Substitutions in a nanobody against heme oxygenase

The target is heme oxygenase from Pseudomonadota: MTTDPHHDVMEALRRGTAQAHARLEESLGLLDGVPSRSRFVTFLERLYGFHVSVEPALLDQQGCGSFFLARQRVGLLEADLIALGRSPDDVRALPRCPGAPALARSDGAATGTLYVLEGSTLGGRVIARALAGLPWLPQDGLRSFDPYGAETGMRWRDFGTFAREVQASTGTTPILRGAQACFALLTDWLRPAYQT

The starting binder is this nanobody, numbered sequentially along the chain: QVKLQQSGGGLVQPGGSLRLSCAASESINIGRPMGWYRQAPGNQRELVATIFFNGKTNYADSVKGRFTISRDNAKNTVYLQMNNLEPGDTAVYYCNLRRLGYFSGGYGYWGQGTQVTVSS

This is the structural model for those sequences.
Amino acid sequence: MTTDPHHDVMEALRRGTAQAHARLEESLGLLDGVPSRSRFVTFLERLYGFHVSVEPALLDQQGCGSFFLARQRVGLLEADLIALGRSPDDVRALPRCPGAPALARSDGAATGTLYVLEGSTLGGRVIARALAGLPWLPQDGLRSFDPYGAETGMRWRDFGTFAREVQASTGTTPILRGAQACFALLTDWLRPAYQT
Amino acid sequence: QVKLQQSGGGLVQPGGSLRLSCAASESINIGRPMGWYRQAPGNQRELVATIFFNGKTNYADSVKGRFTISRDNAKNTVYLQMNNLEPGDTAVYYCNLRRLGYFSGGYGYWGQGTQVTVSS
Repeated sequence: MTTDPHHDVMEALRRGTAQAHARLEESLGLLDGVPSRSRFVTFLERLYGFHVSVEPALLDQQGCGSFFLARQRVGLLEADLIALGRSPDDVRALPRCPGAPALARSDGAATGTLYVLEGSTLGGRVIARALAGLPWLPQDGLRSFDPYGAETGMRWRDFGTFAREVQASTGTTPILRGAQACFALLTDWLRPAYQT
Repeated sequence: QVKLQQSGGGLVQPGGSLRLSCAASESINIGRPMGWYRQAPGNQRELVATIFFNGKTNYADSVKGRFTISRDNAKNTVYLQMNNLEPGDTAVYYCNLRRLGYFSGGYGYWGQGTQVTVSS
């Protein structure tokens, strides 16, 4: 099915994932009050388990591996967990997300998954500013929230270019389904960190 | 739904001062920074100042030293004290509350807007 020239893949992704995205954020409620250390650590542990499962599959995906090479977060998540008191052995023993590799099984699925991952970098600097000064949060315990620093805007625009290139060969639907599947998996996987 | 009720504003001579207020219908918390934006005719809306629950603030370079953002958490209200006003400060000022989330830059709610006019 050919793409309507008024339906850019980035706009389609924004519109087509809005409900799933909002549902995840509302269930998670990470910043709807001052998070406890234990809930914040649980959130990072589950996020690590997701990233350590999906990132090798993204690196191995022929259509996106090169693009993804400079966008890995597993190391930053490990560093954040260590700063929050986990040992390297504790981090390596964390549960992996078994459904995550399937999110990278095709060009479309991988691109949709990258939409979710790259989109999560957009607010990290503001979140770090908001969390600054919590007594249990070390100064360097938020590396994974702001992986690109000043390059964040450029990296997001570069993702938009990449996604449009994939859209030209796969159409919009596989990319959108990948992003929706990624949000659905994260919604289930992050449940231990939900606001009670 | 979050509701933001603005007050203050008006006409003032260059060098004068004004104070804007914005009352939120929800409690201000760590994930809900508030701030002020402004929009002059023909221009894009621009950030003026932000205040976080922890007391940290950010200011646009054009207003540093002249404007002060503050808050009263008990009243769920933020204030913008604007001193040494210049004709370039003429704009509609919008209060903003941003609901932060990990998977995006957050969602914004806007007040109704308050006109500030600086002219002789």

Every structure and binding effect that follows is a model's prediction, and none is an experimental finding.

Mutant 1. We begin with N58W and F103L. The binder's Asn58, in CDR2, hydrogen-bonds to target Arg129, while its Phe103, in CDR3, rests against target Leu24, Glu25, Leu186 and Leu190. The predicted outcome is a large loss of affinity. No reliable complex emerges, so the starting design remains the parent sequence. Leucine may underfill the ring's hydrophobic site, or tryptophan may crowd Arg129.

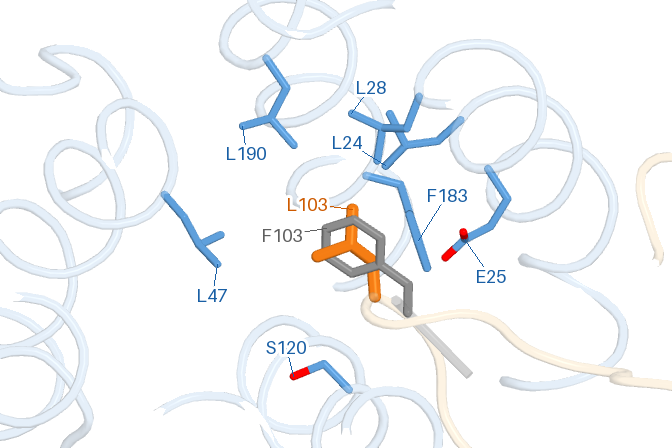
F103L near target Leu24, Glu25 and Leu190, with the old side chain gray, the new one orange and target residues blue. These views use one predicted model apiece and draw its polar contacts as dashes; the text counts only contacts that most of the models share.

Mutant 2. Next come Y102D and S104G, both in CDR3. Tyr102 lies against target Phe43, Leu47, Ser120 and Phe145 and hydrogen-bonds to Arg73, whereas Ser104 only grazes His21, Glu25, Gly119 and Gly123. Per the model, binding moves sharply downward, and the binder's position becomes uncertain. A charge would be costly in such oily surroundings, and glycine may also loosen the loop.

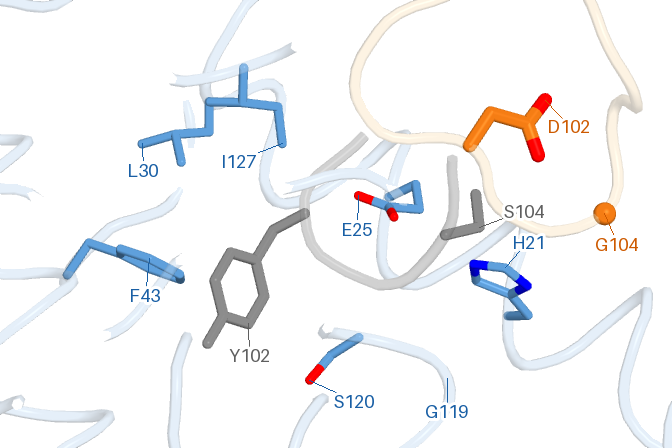
Y102D and S104G overlaid on the parent pose, near target His21, Glu25, Phe43 and Ser120.

Mutant 3. Now take G31Y and G105Y. The binder's Gly31, in CDR1, makes a backbone-to-backbone hydrogen bond with target Leu31, and its Gly105, in CDR3, brushes target Leu122 and Gly123. The computed verdict is strongly detrimental. The model cannot place this mutant convincingly, perhaps because one or both sites lack room for a ring.

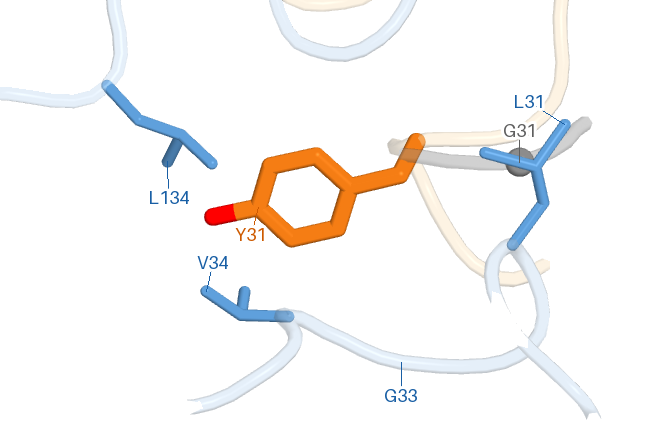
G31Y near target Leu31, Gly33, Val34 and Leu134.

Mutant 4. This one combines F52Y and Y102Q. Phe52, in CDR2, leans on target Val126, Arg129 and Ala130, and Tyr102 occupies the site around target Phe43 and Phe145. Given these substitutions, the binder is predicted to bind far worse, with no dependable pose. Glutamine is neutral but offers little of the ring's hydrophobic surface, and the added hydroxyl at 52 could also be at fault.

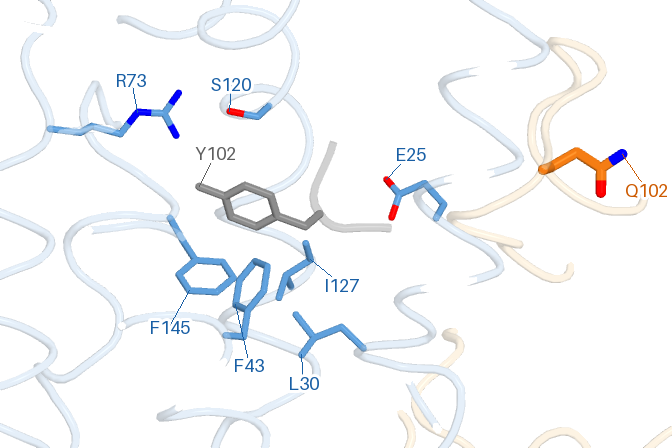
Y102Q overlaid on the parent pose, near target Phe43, Arg73 and Phe145.

Mutant 5. Here we have I30P with S104G. The binder's Ile30, in CDR1, nestles among target Leu31, Gly33, Val34, Ala130, Leu131 and Leu134, while its Ser104 makes only glancing contact. When these are applied, the interaction is expected to weaken greatly. No trustworthy pose results. Proline could distort CDR1, though we cannot separate its effect from that of the glycine.

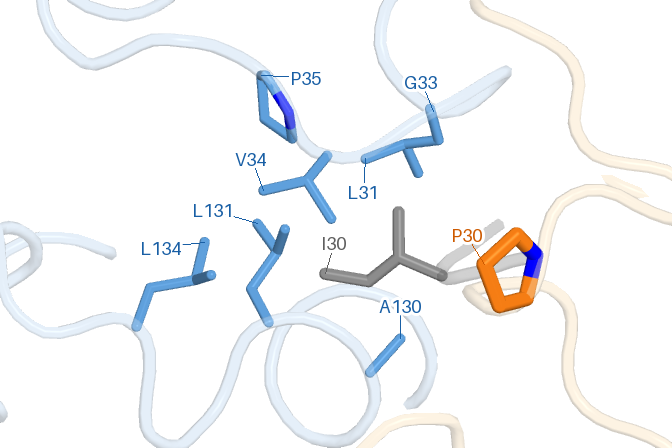
I30P overlaid on the parent pose, near target Leu31, Val34 and Leu131.

Mutant 6. Consider K56S alone. Lys56, in CDR2, lies against target Arg129 and Ala132. If we introduce serine, we see tighter predicted binding, and this becomes the parent sequence. Ser56 hardly reaches Arg129, so extra contact does not explain the gain. More likely, removing a positive charge beside the arginine relieves repulsion.

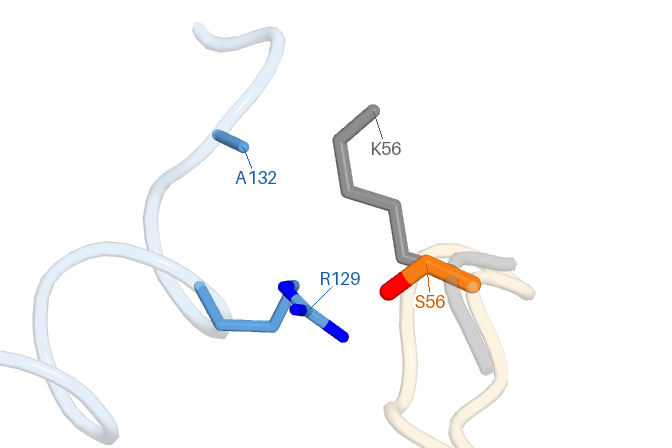
K56S near target Arg129 and Ala132.

Mutant 7. We turn to N29S and L100W. Asn29, in CDR1, hydrogen-bonds to the backbone of target Asp32, and Leu100, in CDR3, sits against target Leu31, Val126 and Ile127. The prediction is a steep loss of affinity, without a credible complex. Tryptophan may be too large for the leucine's space, although the serine is not tested separately.

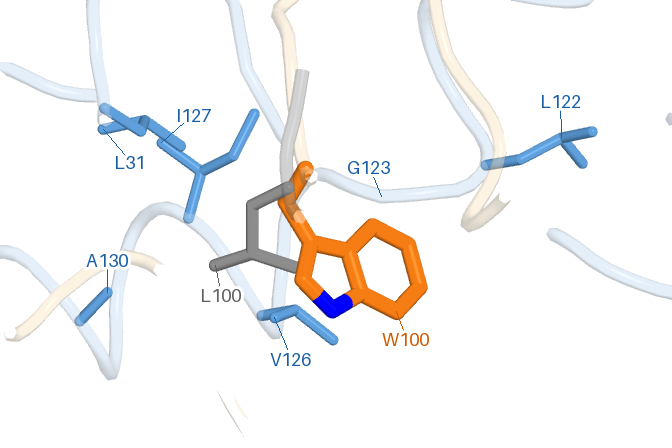
L100W near target Leu31, Val126 and Ile127.

Mutant 8. The substitutions are G31R and G101F. The binder's Gly31 pairs with the backbone of target Leu31, and its Gly101, in CDR3, skims target Glu25 and Ile127. Relative to the parent sequence, modelled binding moves far downward, and the pose is unresolved. Arginine may disturb the close backbone approach, and phenylalanine would be a poor partner for the acidic Glu25.

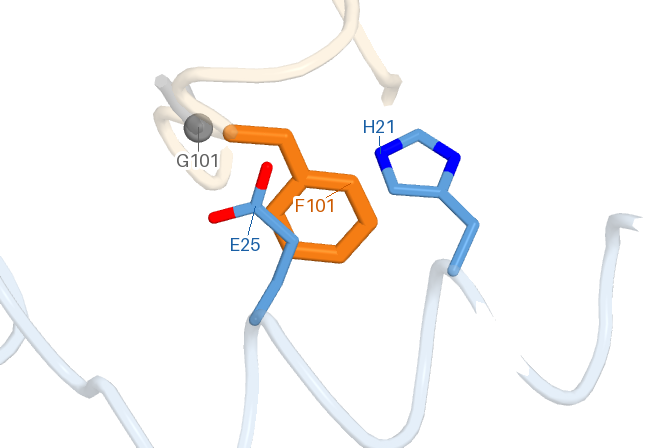
G101F near target His21 and Glu25.

Mutant 9. Now we take I30P by itself. In the present parent sequence, Ile30 contacts target Gly33, Val34, Ala130 and Leu131. The model's verdict is severely detrimental, with no reliable placement, and this time the substitution is isolated. Proline probably gives up hydrophobic reach while constraining the backbone next to the binder's Gly31.

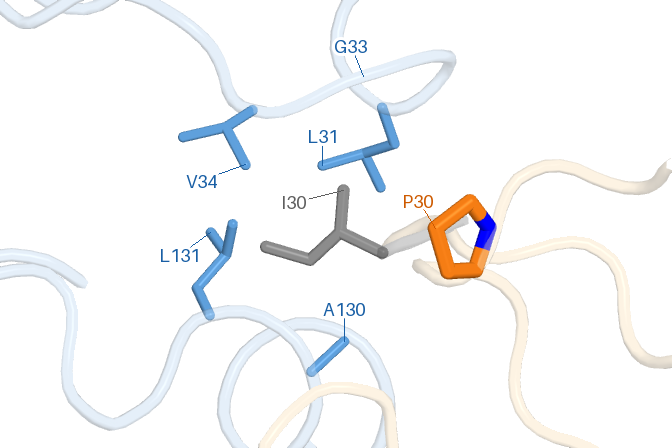
I30P overlaid on the parent pose, near target Val34, Ala130 and Leu131.

Mutant 10. Next are L100V and Y107S, both in CDR3. Leu100 touches target Leu31, Val126 and Ile127, and Tyr107 hydrogen-bonds to target His21. With this pair, the binder is expected to bind much worse. The model finds no convincing arrangement. Both side chains shrink, so valine may fall short of the hydrophobic patch, or serine of the histidine.

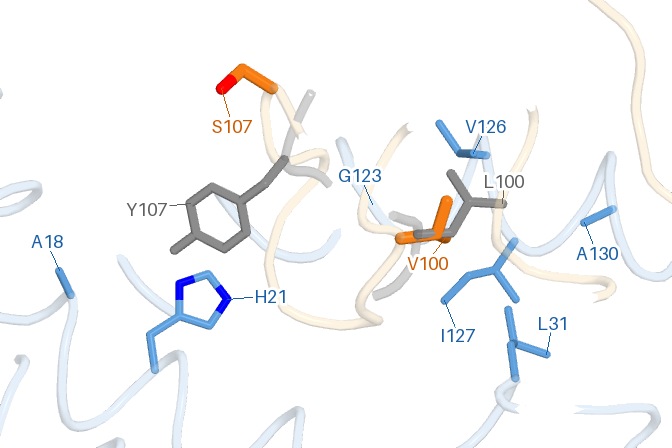
L100V and Y107S near target His21, Leu31, Val126 and Ile127.

Mutant 11. This mutant carries N58D and G101R. Asn58 by now only brushes target Arg129, and Gly101 has little contact with target Glu25 and Ile127. When both are applied, the interaction is predicted to strengthen, and we carry them forward. Asp58 forms a salt bridge with Arg129, and Arg101 lies against Glu25. The binder's Phe103 also reaches target Phe183, while its Ser104 loses a hydrogen bond to target His21. Each new charge meets an opposite one, which plausibly explains the gain, though we cannot divide the credit.

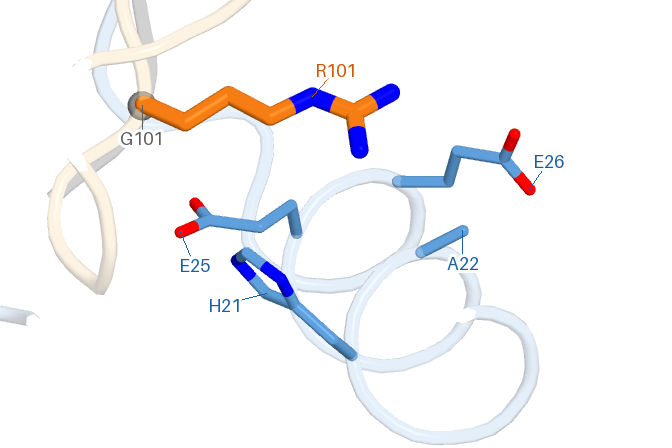
G101R near target His21, Ala22, Glu25 and Glu26.

Mutant 12. Now consider L100M and Y102F. Leu100 rests on target Leu31, Val126 and Ile127, and Tyr102 holds its hydrophobic site and its bond to target Arg73. On introducing them, we see looser predicted binding, so the parent sequence stays. Met100 adds target Ala130. Phe102 keeps a backbone bond to Glu25 but loses Arg73, Leu47 and Ser120, shifting toward Leu30, Leu31 and Ile127. The binder's Phe103 moves onto Leu47 and Ser120. Either the missing hydroxyl or the longer methionine may unsettle the two rings.

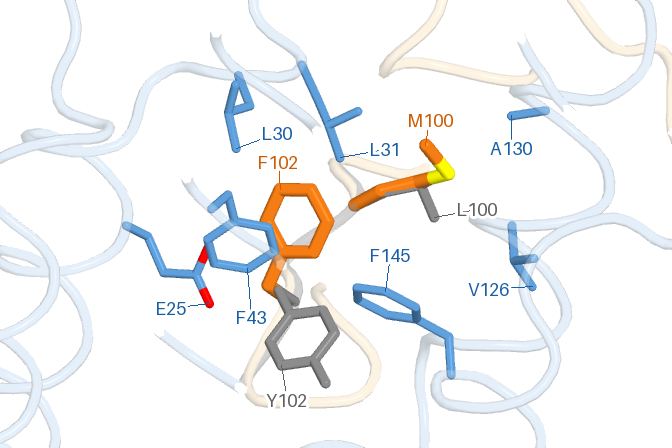
Y102F and L100M near target Leu31, Phe43, Val126 and Phe145.

Mutant 13. Here G31N accompanies R101G. The binder's Gly31 bonds to the backbone of target Leu31, and its Arg101 lies on target Glu25. The computed outcome is a large loss of affinity, with no dependable pose. Earlier parent sequences dock with Gly101, so suspicion falls on the asparagine, although losing the arginine may contribute.

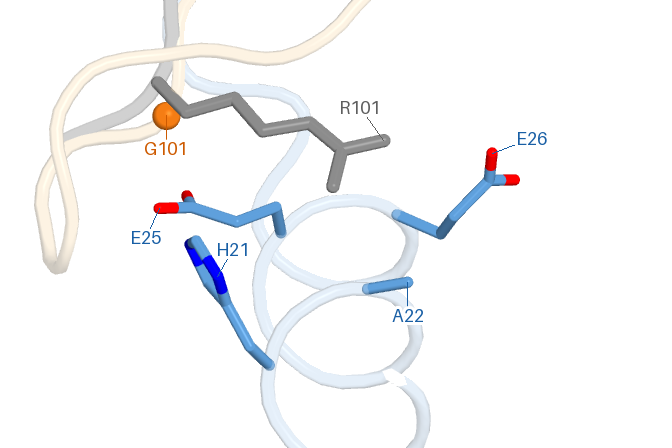
R101G near target His21, Ala22, Glu25 and Glu26.

Mutant 14. We return to CDR1 with N29S and R32H. Asn29 hydrogen-bonds to the backbone of target Asp32. The binder's Arg32, which initially formed a salt bridge with that aspartate, now scarcely meets it. Per the model, binding moves upward, giving us a new parent sequence. Ser29 bonds to the backbones of both target Leu31 and Asp32, His32 has no stable contact, and Phe103 lets go of target Phe183. The extra hydrogen bond is a plausible cause, though it is not isolated. This also suggests that tryptophan was the problem in mutant 7.

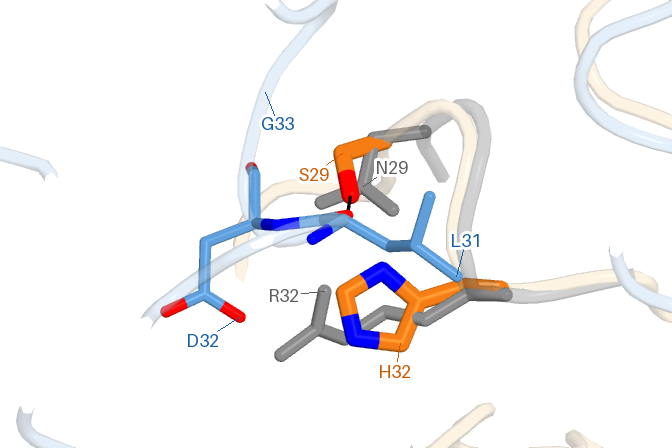
N29S and R32H near target Leu31, Asp32 and Gly33.

Mutant 15. The pair is G31L and G105P. The binder's Gly31 makes its backbone bond to target Leu31, and its Gly105 grazes target Gly119, Leu122 and Gly123. The predicted verdict is detrimental. The new leucine reaches target Val34 and Leu131, and the proline meets Leu122. But the backbone bond disappears, and the binder's Ile30 loses Val34, Ala130 and Leu131. The leucine seems to displace its neighbour, and new contacts elsewhere apparently do not compensate.

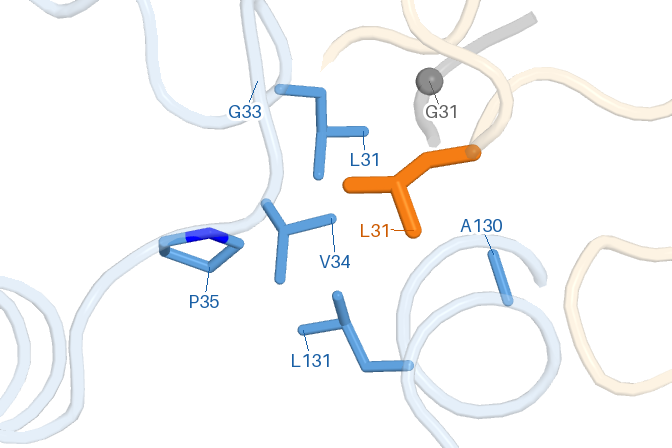
G31L near target Leu31, Val34, Ala130 and Leu131.

Mutant 16. Next we take S29N and Y102E. Ser29 bonds to the backbones of target Leu31 and Asp32, and Tyr102 sits against target Phe43, Leu47, Ser120 and Phe145. Given these, the binder is predicted to bind far worse. Asn29 keeps only the Asp32 bond. Glu102 leaves the tyrosine's site for target Leu28, Leu30 and Leu31, ending up close to the like-charged Glu25, and Phe103 loses target Leu186. Repulsion and the lost ring probably account for much of the drop.

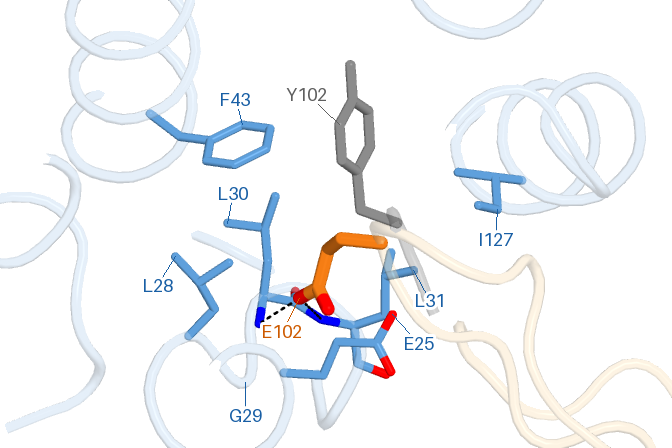
Y102E near target Glu25, Leu28, Leu30 and Leu31.

Mutant 17. Here are R101D and Y102H. In this parent sequence, Arg101 lies on target Glu25 and forms a salt bridge with target Asp32, while Tyr102 fills its usual site. When these are applied, the modelled interaction weakens greatly. Asp101 hydrogen-bonds to target His21 but loses the salt bridge and puts a negative charge beside Glu25. His102 retains Phe43, Leu47 and Phe145. The charge reversal looks the likelier cause, though the smaller, more polar ring may add to it.

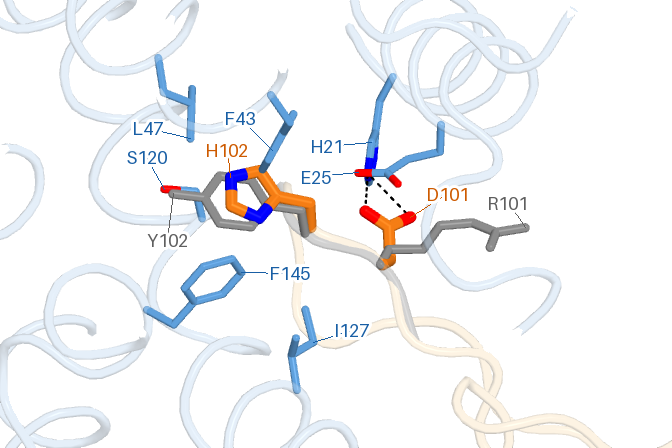
Y102H and R101D near target His21, Glu25, Phe43 and Phe145.

The best design overall is mutant 14, carrying N29S, R32H, K56S, N58D and G101R. It is predicted to bind far better than the start, with moderate confidence in its interface. Its sequence is: QVKLQQSGGGLVQPGGSLRLSCAASESISIGHPMGWYRQAPGNQRELVATIFFNGSTDYADSVKGRFTISRDNAKNTVYLQMNNLEPGDTAVYYCNLRRLRYFSGGYGYWGQGTQVTVSS

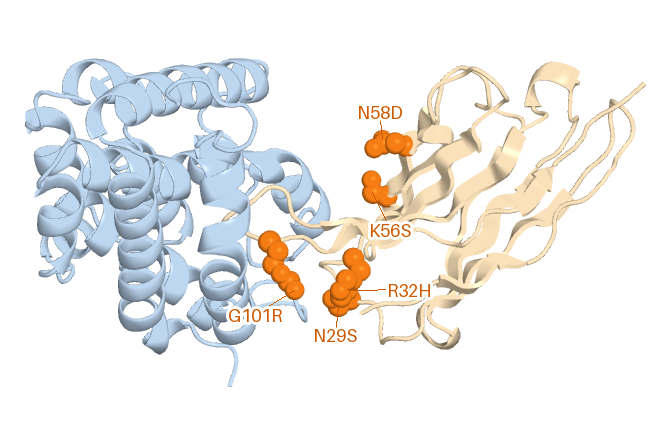
The final complex, with the target pale blue, the binder pale orange and the side chains that differ from the start as orange spheres.

So what does this target want? The predictions favor a hydrophobic centre from CDR3: Leu100 against target Leu31, Val126 and Ile127, Tyr102 against Phe43, Leu47 and Phe145, and Phe103 against Leu24, Leu186 and Leu190. The backbones of both aromatic residues also bond to target Glu25. Every mutant that alters these three fares worse, though each carries a second substitution.

In CDR1, the predictions favor a small hydrogen-bonding serine at 29, isoleucine at 30 for the patch around target Val34 and Leu131, and glycine at 31 for a close backbone approach. In CDR2, Phe52 supplies hydrophobic contact and Asn54 bonds to the target's backbone.

Around that centre, they favor complementary charge. Target Arg129 takes an aspartate at binder position 58 and a small neutral serine at 56, which hydrogen-bonds to it in the final model. Target Glu25 and Asp32 suit an arginine at 101. The things to avoid are lysine at 56, acids at 101 or 102, proline at 30, and added bulk at 31 or 100.